# Fitting a minibinder to a greasy helix

A tryptophan juts from a helix near the start of our target, a nitroreductase family deazaflavin-dependent oxidoreductase from Actinomycetes. That helix and the leucine-rich loop after it form the site for an 83-residue minibinder. Every complex we discuss is a computed model, and every outcome a prediction rather than a measurement.

Here is the target: MADLFVNVLRGHQWLYEKSGGLVGHRLLFGNPTLLLRTVGRKSGKDRTNALTYARDGKDYLVTASNGGSVRPPGWLANVKAKGDCEIQVGSERIAVTGRATYPDDPEYARRWALVDKVNGGRYSAYQEKTSRPIAVVVLSPR

And here is the starting binder: SDEDFKKLSPEEKKATKKERMAFLREQYNILAKAINTVYGKRMSKAAKDGDKKRYDKLYKKYKELMTFLVKFTAKQMKKVLNQ

This is the structural model for those sequences.
């Protein structure tokens, strides 16, 4: 099942990108989805990731769950290296500054609850399967 | 996972394949509806406005997205059936 979901998500991302955001804003389970665009720290190449998001006032919240893998997703390192990046929400491109937060942040638990609720509790299930704290990345419009 | 699937009984494998096929059909229907709605509305307006150039551009994109969706879904279904 995991391989099937990954393949379907890749197809959805293609449609999202190719339609200019007109199609694909809601993916699996109807979750709101953004495209995070970063520059690969090692490769220098543009990277795009489709991520479930939640809103927190003006901010967008995403998780670095990597599907519960013991390894964080590569895009997290790109955001930590250069916080200024771009997201696409539907057809709108938004310049943002990204900041990774962890359980030592006093707002982490609250933001976790927001994004976990959007994903039907799946991120909490992922956290149970790994010892690494899963980052909540706050994407603030510039 | 592929390893978890291999350990299933024949009856469990059949049920799992059925579930995966239903999931793919549902995903196809959701995306096909979204593409048809978004591009159908825009092509209808272009036709009403007499804007053939815009209509043709929209139709080309519509065809590209639907061709991808059909081929992509068929590929995933073949993978499920060959498990």
């Amino acid at each position: 099942m995991a391989d099937l979901f990954v393949n379907v998500l890749r197809g959805h991302q293609w449609l999202y990108e190719k339609s200019g955001g007109l199609v694909g804003h809601r993916l699996l389970f109807g979750n709101p989805t953004l495209l995070l665009r970063t520059v690969g720290r090692k490769s220098g190449k543009d990277r795009t990731n489709a991520l479930t998001y939640a809103r927190d006032g003006k901010d967008y919240l995403v998780t670095a769950s990597n599907g519960g893998s013991v390894r964080p997703p590569g895009w997290l390192a790109n955001v930590k290296a250069k916080g200024d990046c771009e997201i696409q929400v539907g057809s709108e491109r938004i310049a943002v500054t990204g900041r990774a937060t962890y359980p030592d942040d006093p707002e982490y638990a609250r933001r976790w609850a927001l994004v976990d609720k959007v994903n039907g509790g799946r991120y909490s299930a992922y956290q149970e399967k790994t010892s690494r704290p899963i980052a909540v990345v706050v994407l603030s419009p510039r | 996972s592929d390893e978890d699937f291999k350990k299933l009984s024949p009856e469990e494998k059949k049920a799992t394949k059925k579930e995966r096929m239903a999931f793919l059909r549902e995903q196809y229907n959701i995306l096909a509806k979204a593409i048809n709605t978004v591009y159908g509305k825009r092509m209808s307006k272009a036709a009403k406005d007499g804007d053939k150039k815009r209509y043709d551009k929209l139709y080309k994109k519509y065809k590209e997205l639907m061709t991808f969706l059909v081929k992509f879904t068929a590929k995933q279904m073949k993978k499920v059936l060959n498990q």

The binder's second helix runs from target Met1 and Leu4 to the loop at Leu22 and Val23. Its third helix lies along target Asn7, Gly11, Leu15, Lys18 and our tryptophan, Trp14. Each variant is made from the best design so far, the incumbent, and compared with it.

## Asp2Asn, Arg42Gly, Glu64Lys and Gln76Glu

On the binder, Asp2 sits near target Asp3, Arg42 leans on Leu22, Glu64 touches Trp14 and forms a salt bridge with Lys18, and Gln76 hydrogen-bonds to Asn7. With all four mutated, predicted affinity falls. The Asn7 bond survives, but the salt bridge and the Leu22 contact disappear, and either loss could be responsible.

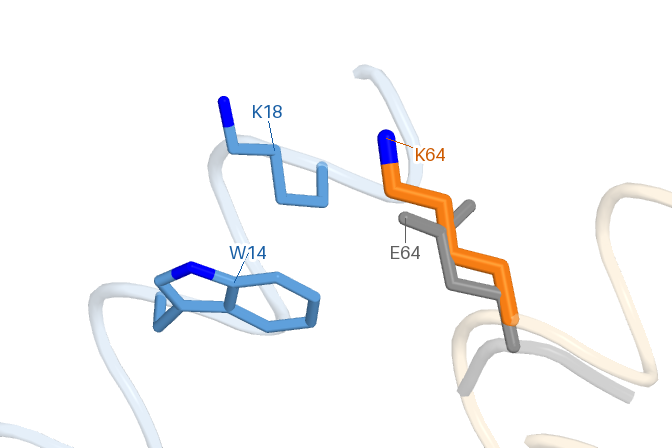
Glu64Lys beside target Trp14 and Lys18, with the old side chain gray, the new one orange and target residues blue. Here and below, any dashes link polar atoms that lie close in one sampled model; the discussion ignores those that don't recur across predictions.

## Ile30Arg and Val38Ala

Binder Ile30 has no lasting partner, while Val38 rests against target Leu22 and Val23. This variant outperforms the start in silico and becomes the incumbent. Arg30 hydrogen-bonds to the backbone of target Leu27. Ala38 only grazes the loop, but binder Tyr39 now meets Leu22. Plausibly, arginine's long reach supplies an anchor that isoleucine cannot, though the mutations are not tested separately.

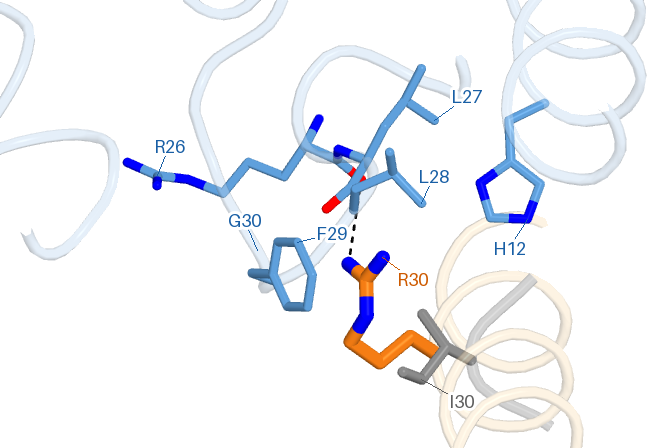
Ile30Arg with target His12 and the loop from Arg26 to Gly30.

## Leu31Asp, Ile35Arg, Lys61Gly and Phe68Tyr

Here binder Leu31 touches target His12, Ile35 touches Val23, Lys61 lies near Lys18, and Phe68 covers Gly11, Trp14 and Leu15. Predicted affinity falls sharply, and the model finds no convincing placement. New charges facing a greasy surface are a likely cause.

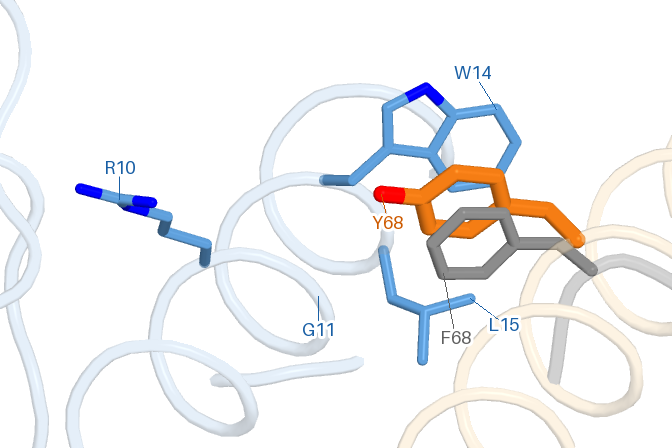
Phe68Tyr, laid onto the incumbent's pose, near target Gly11, Trp14 and Leu15.

## Arg20Gln and Phe72His

Binder Arg20 lies against target Met1 and Leu4, and Phe72 against Asn7, Val8 and Gly11. The pair is predicted to be harmless, with no clear gain, so the incumbent stays. Gln20 keeps the same partners, while His72 touches Val8 and Gly11 and hydrogen-bonds to the Asn7 backbone. Both seem adequate stand-ins.

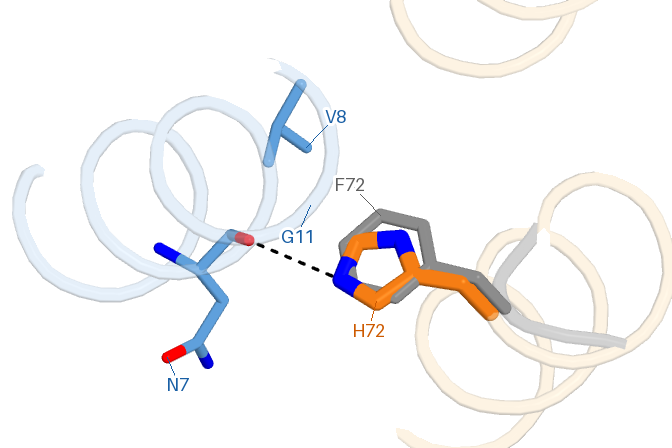
Phe72His beside target Asn7, Val8 and Gly11.

## Lys61Asn and Phe72Ile

The binder's Lys61 faces a like charge in target Lys18, and Phe72 again spans Asn7, Val8 and Gly11. Predicted affinity holds about level, and neither mutation is kept. Asn61 bonds to the Lys18 backbone, while Ile72 loses steady contact. A gain may offset a loss, or the ring may be dispensable.

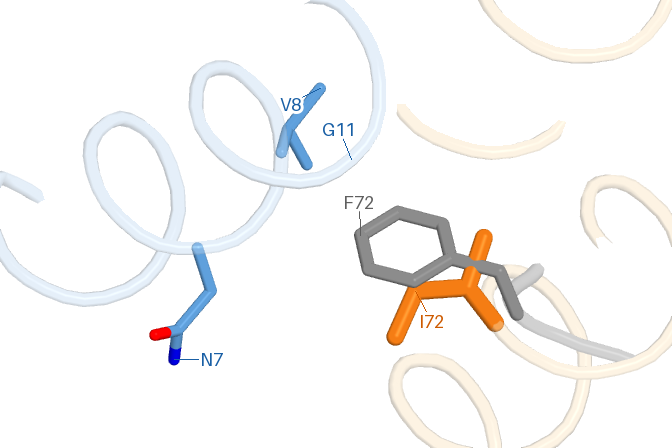
Phe72Ile beside target Asn7, Val8 and Gly11.

## Ile35Arg and Phe72Met

Now that same ring changes along with binder Ile35, which sits on target Val23. The variant underperforms in silico. Arg35 only brushes Val23, and Met72 retains just Gly11, suggesting weaker hydrophobic packing.

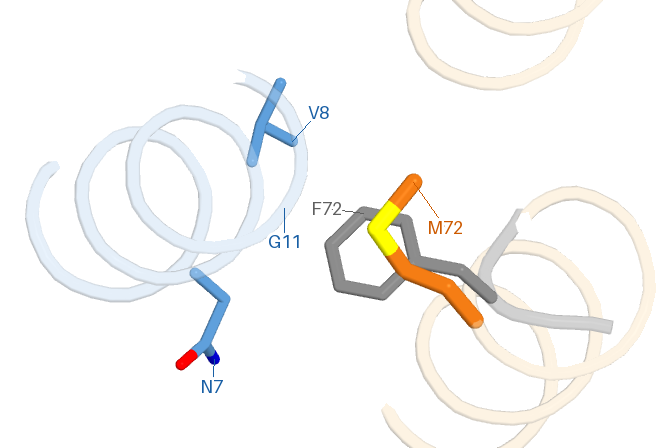
Phe72Met with target Asn7, Val8 and Gly11.

## Phe68Leu and Lys79Asn

Recall that binder Phe68 covers target Gly11, Trp14 and Leu15; Lys79 merely skims Asn7. These mutations are predicted to be harmful. Leu68 reaches only Trp14, Asn79 has no steady partner, and binder Glu64 loses its salt bridge. Glycine leaves a hollow on a helix, which a broad ring probably fills better than leucine.

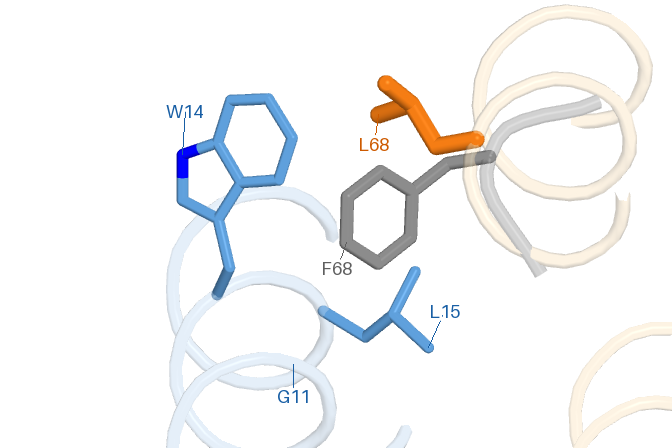
Phe68Leu against target Gly11, Trp14 and Leu15.

## Leu69Asn and Phe72Asn

Binder Leu69 hardly reaches target Leu15, whereas Phe72 lies across Asn7, Val8 and Gly11. With asparagine at both positions, predicted affinity falls steeply. Asn69 makes no lasting contact, and Asn72 just grazes Gly11. Losing both hydrophobic side chains may also loosen the binder's own fold.

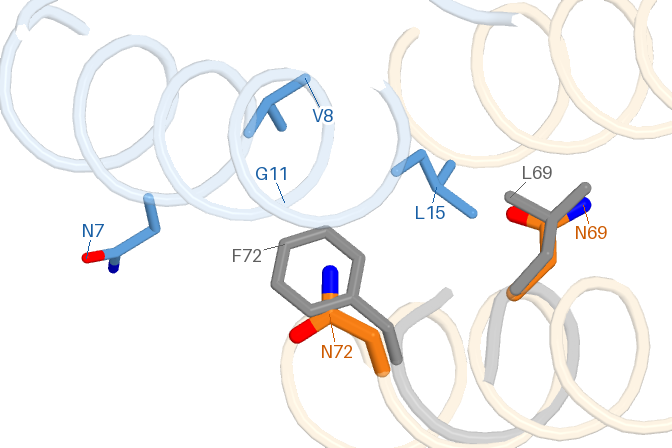
Leu69Asn and Phe72Asn near target Asn7, Val8, Gly11 and Leu15.

## Leu31Lys and Phe72Met

Next we change binder Leu31, beside target His12, and Phe72, over the Gly11 patch. The variant underperforms badly in silico, leaving no reliable arrangement to inspect. Lysine may be hard to bury at position 31, but that is an inference.

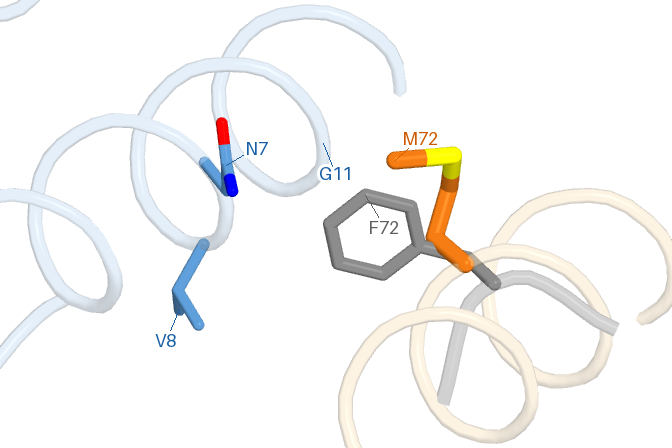
Phe72Met, laid onto the incumbent's pose, near target Asn7, Val8 and Gly11.

## Ala34Trp and Lys61Asp

Binder Ala34 lightly touches target Val23, and Lys61 neighbors Lys18. This pair is predicted to be very harmful. Yet Trp34 bonds to the Leu22 backbone and spreads over target Val23 through Arg26. Asp61 has no steady partner, and binder Gln27 and Leu65 lose their packing against His12 and Ser19, respectively. The bulky ring may shift the fit, but the contacts do not explain so large a loss.

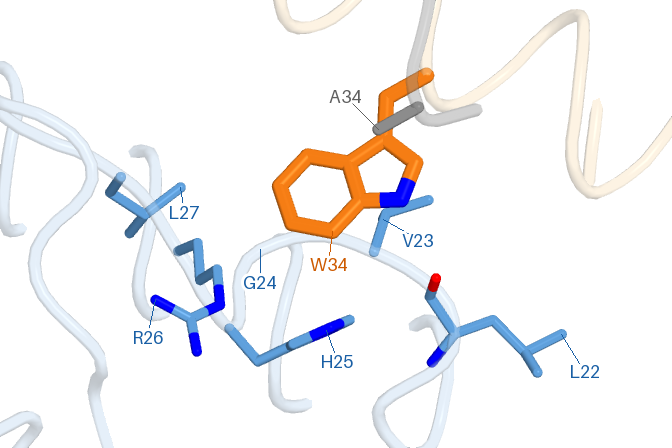
Ala34Trp along the target loop from Leu22 to Leu27.

## Ser1Ala, Arg42Ala, Phe68Leu and Phe72Val

The binder's Ser1 skims target Met1 and Ala2, Arg42 meets Leu22, and the two phenylalanines line the helix from Asn7 to Leu15. Predicted affinity falls a long way, with no trustworthy complex. Shrinking both rings probably removes too much packing surface.

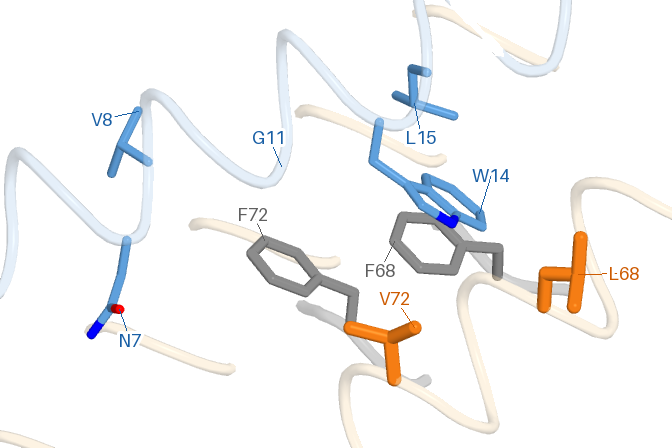
Phe68Leu and Phe72Val with target Asn7, Val8, Gly11, Trp14 and Leu15.

## Phe68Met and Phe72Leu

What if only those two binder rings, which share target Gly11, are changed? In silico, the variant underperforms by a wide margin. Met68 keeps only Trp14, and Leu72 scarcely reaches Gly11. Hydrophobicity alone appears insufficient without the shape to match.

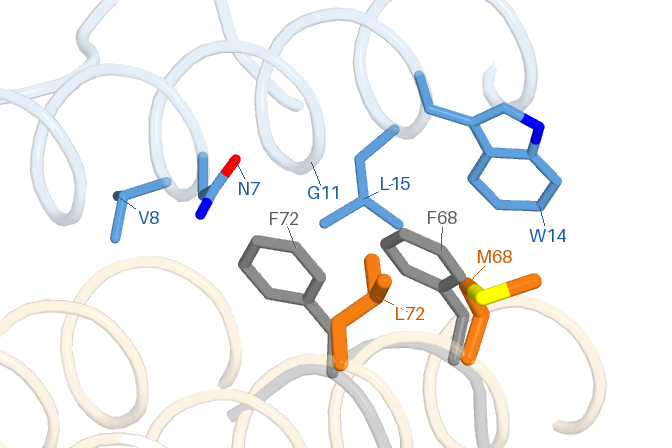
Phe68Met and Phe72Leu with target Asn7, Val8, Gly11, Trp14 and Leu15.

## Phe68Lys and Gln76Val

Binder Phe68 occupies its patch beside target Trp14, while Gln76 brushes Leu4 and Asn7. Replacing them is predicted to be severely harmful, and the binder cannot be placed with confidence. A flexible, charged side chain presumably suits that nonpolar patch poorly.

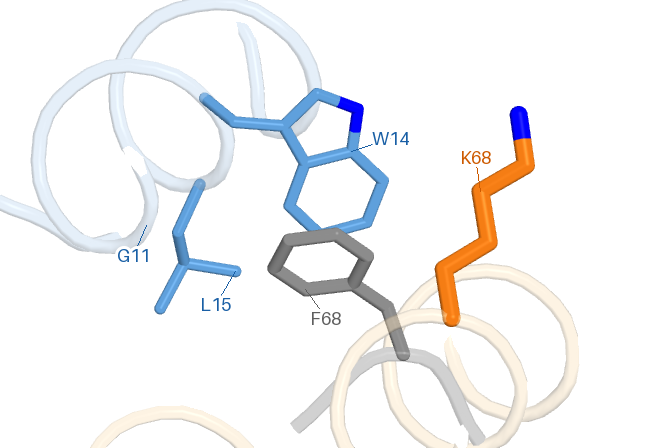
Phe68Lys with target Gly11, Trp14 and Leu15.

## Phe23Leu, Tyr39His, Phe68Val and Phe72Tyr

Binder Phe23 nestles among target Leu4, Phe5, Val8, Leu28 and Phe29. Tyr39 touches Leu22, and Phe68 and Phe72 flank Gly11. Predicted affinity falls heavily. With four aromatic positions altered and no dependable complex, we cannot assign blame.

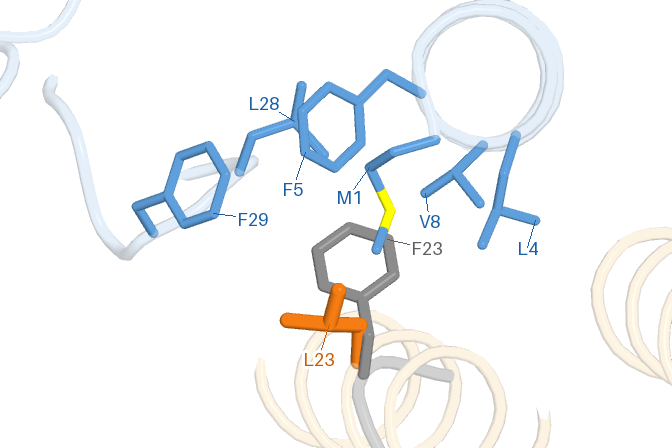
Phe23Leu, laid onto the incumbent's pose, among target Leu4, Phe5, Val8, Leu28 and Phe29.

## Leu31Ala and Phe72His

Binder Leu31 rests on target His12, and Phe72 on Asn7, Val8 and Gly11. Predicted affinity rises, giving us a new incumbent. Ala31 lightly touches target Leu15 and Leu27, His72 bonds to the Asn7 backbone while covering Gly11, and binder Gln27, Ala38 and Tyr39 gain contacts with Val8, Leu22 and Ser19, respectively. Since Phe72His alongside Arg20Gln is neutral, we might suspect that alanine lets the helix settle closer, but no variant isolates it.

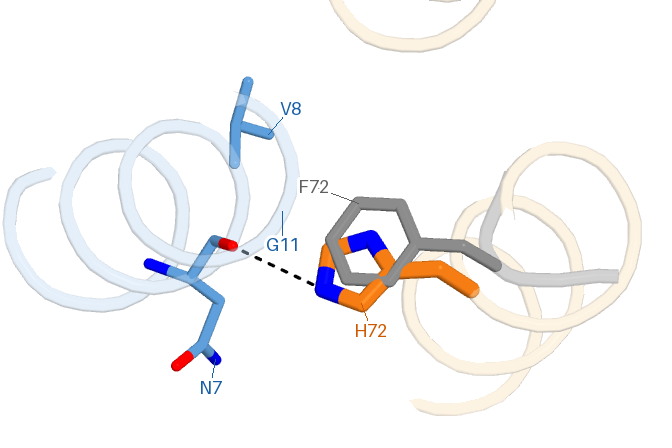
Phe72His with target Asn7, Val8 and Gly11.

## Glu3Asp, Lys18Arg, Arg20Gln and Gln27Thr

The binder's own Glu3 and Lys18 make no steady contact with the target; its Arg20 touches Leu4, and Gln27 touches Val8. Together these mutations are predicted to be helpful, and all are kept. Binder positions 3 and 18 stay unengaged, Gln20 meets target Met1 and Leu4, Thr27 keeps Val8, and Ala31 settles against target Leu27. Compact threonine may allow a snugger fit, though the credit belongs to the group.

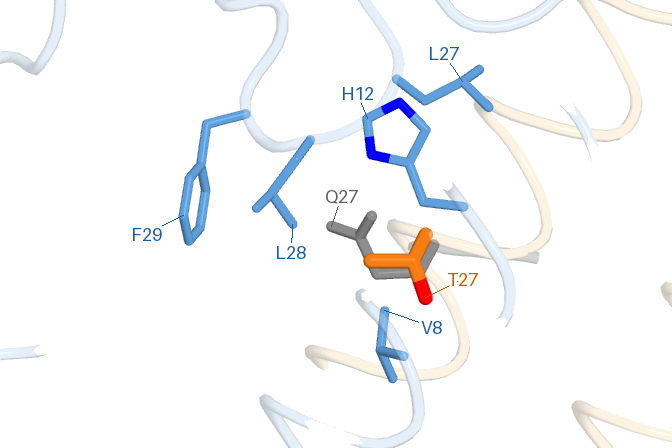
Gln27Thr among target Val8, His12, Leu27, Leu28 and Phe29.

## The resulting design

That last variant is the overall best, far outperforming the start in silico. It carries Glu3Asp, Lys18Arg, Arg20Gln, Gln27Thr, Ile30Arg, Leu31Ala, Val38Ala and Phe72His.

Here is its sequence: SDDDFKKLSPEEKKATKREQMAFLRETYNRAAKAINTAYGKRMSKAAKDGDKKRYDKLYKKYKELMTFLVKHTAKQMKKVLNQ

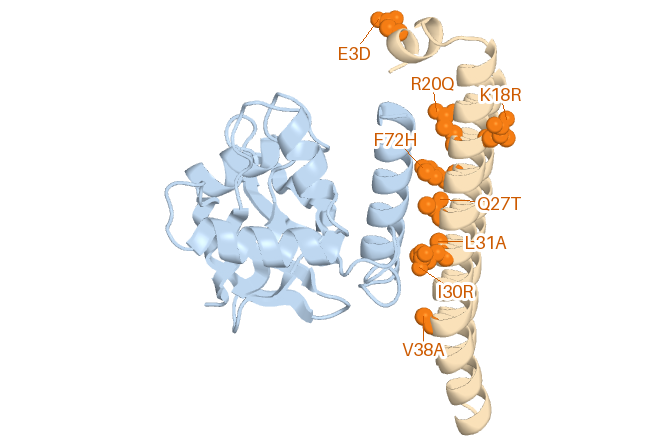
The final complex, with the target pale blue, the binder pale orange and side chains that differ from the start as orange spheres.

So what does this target want? The predictions favor a hydrophobic face, with binder Phe23 between the target's helix and loop, Ile35 on Val23, and Leu65 and Phe68 beside Trp14 and Leu15. Every variant replacing Phe68 does worse, although none changes it alone. Around that face, they favor polar partners: binder Arg30 and His72 for the backbone of target Leu27 and Asn7, and Glu64 for Lys18. Small side chains at binder positions 27, 31 and 38 accompany the gains. The models argue against charges at 31, 35 or 68, great bulk at 34, and removing the rings at 68 and 72 together.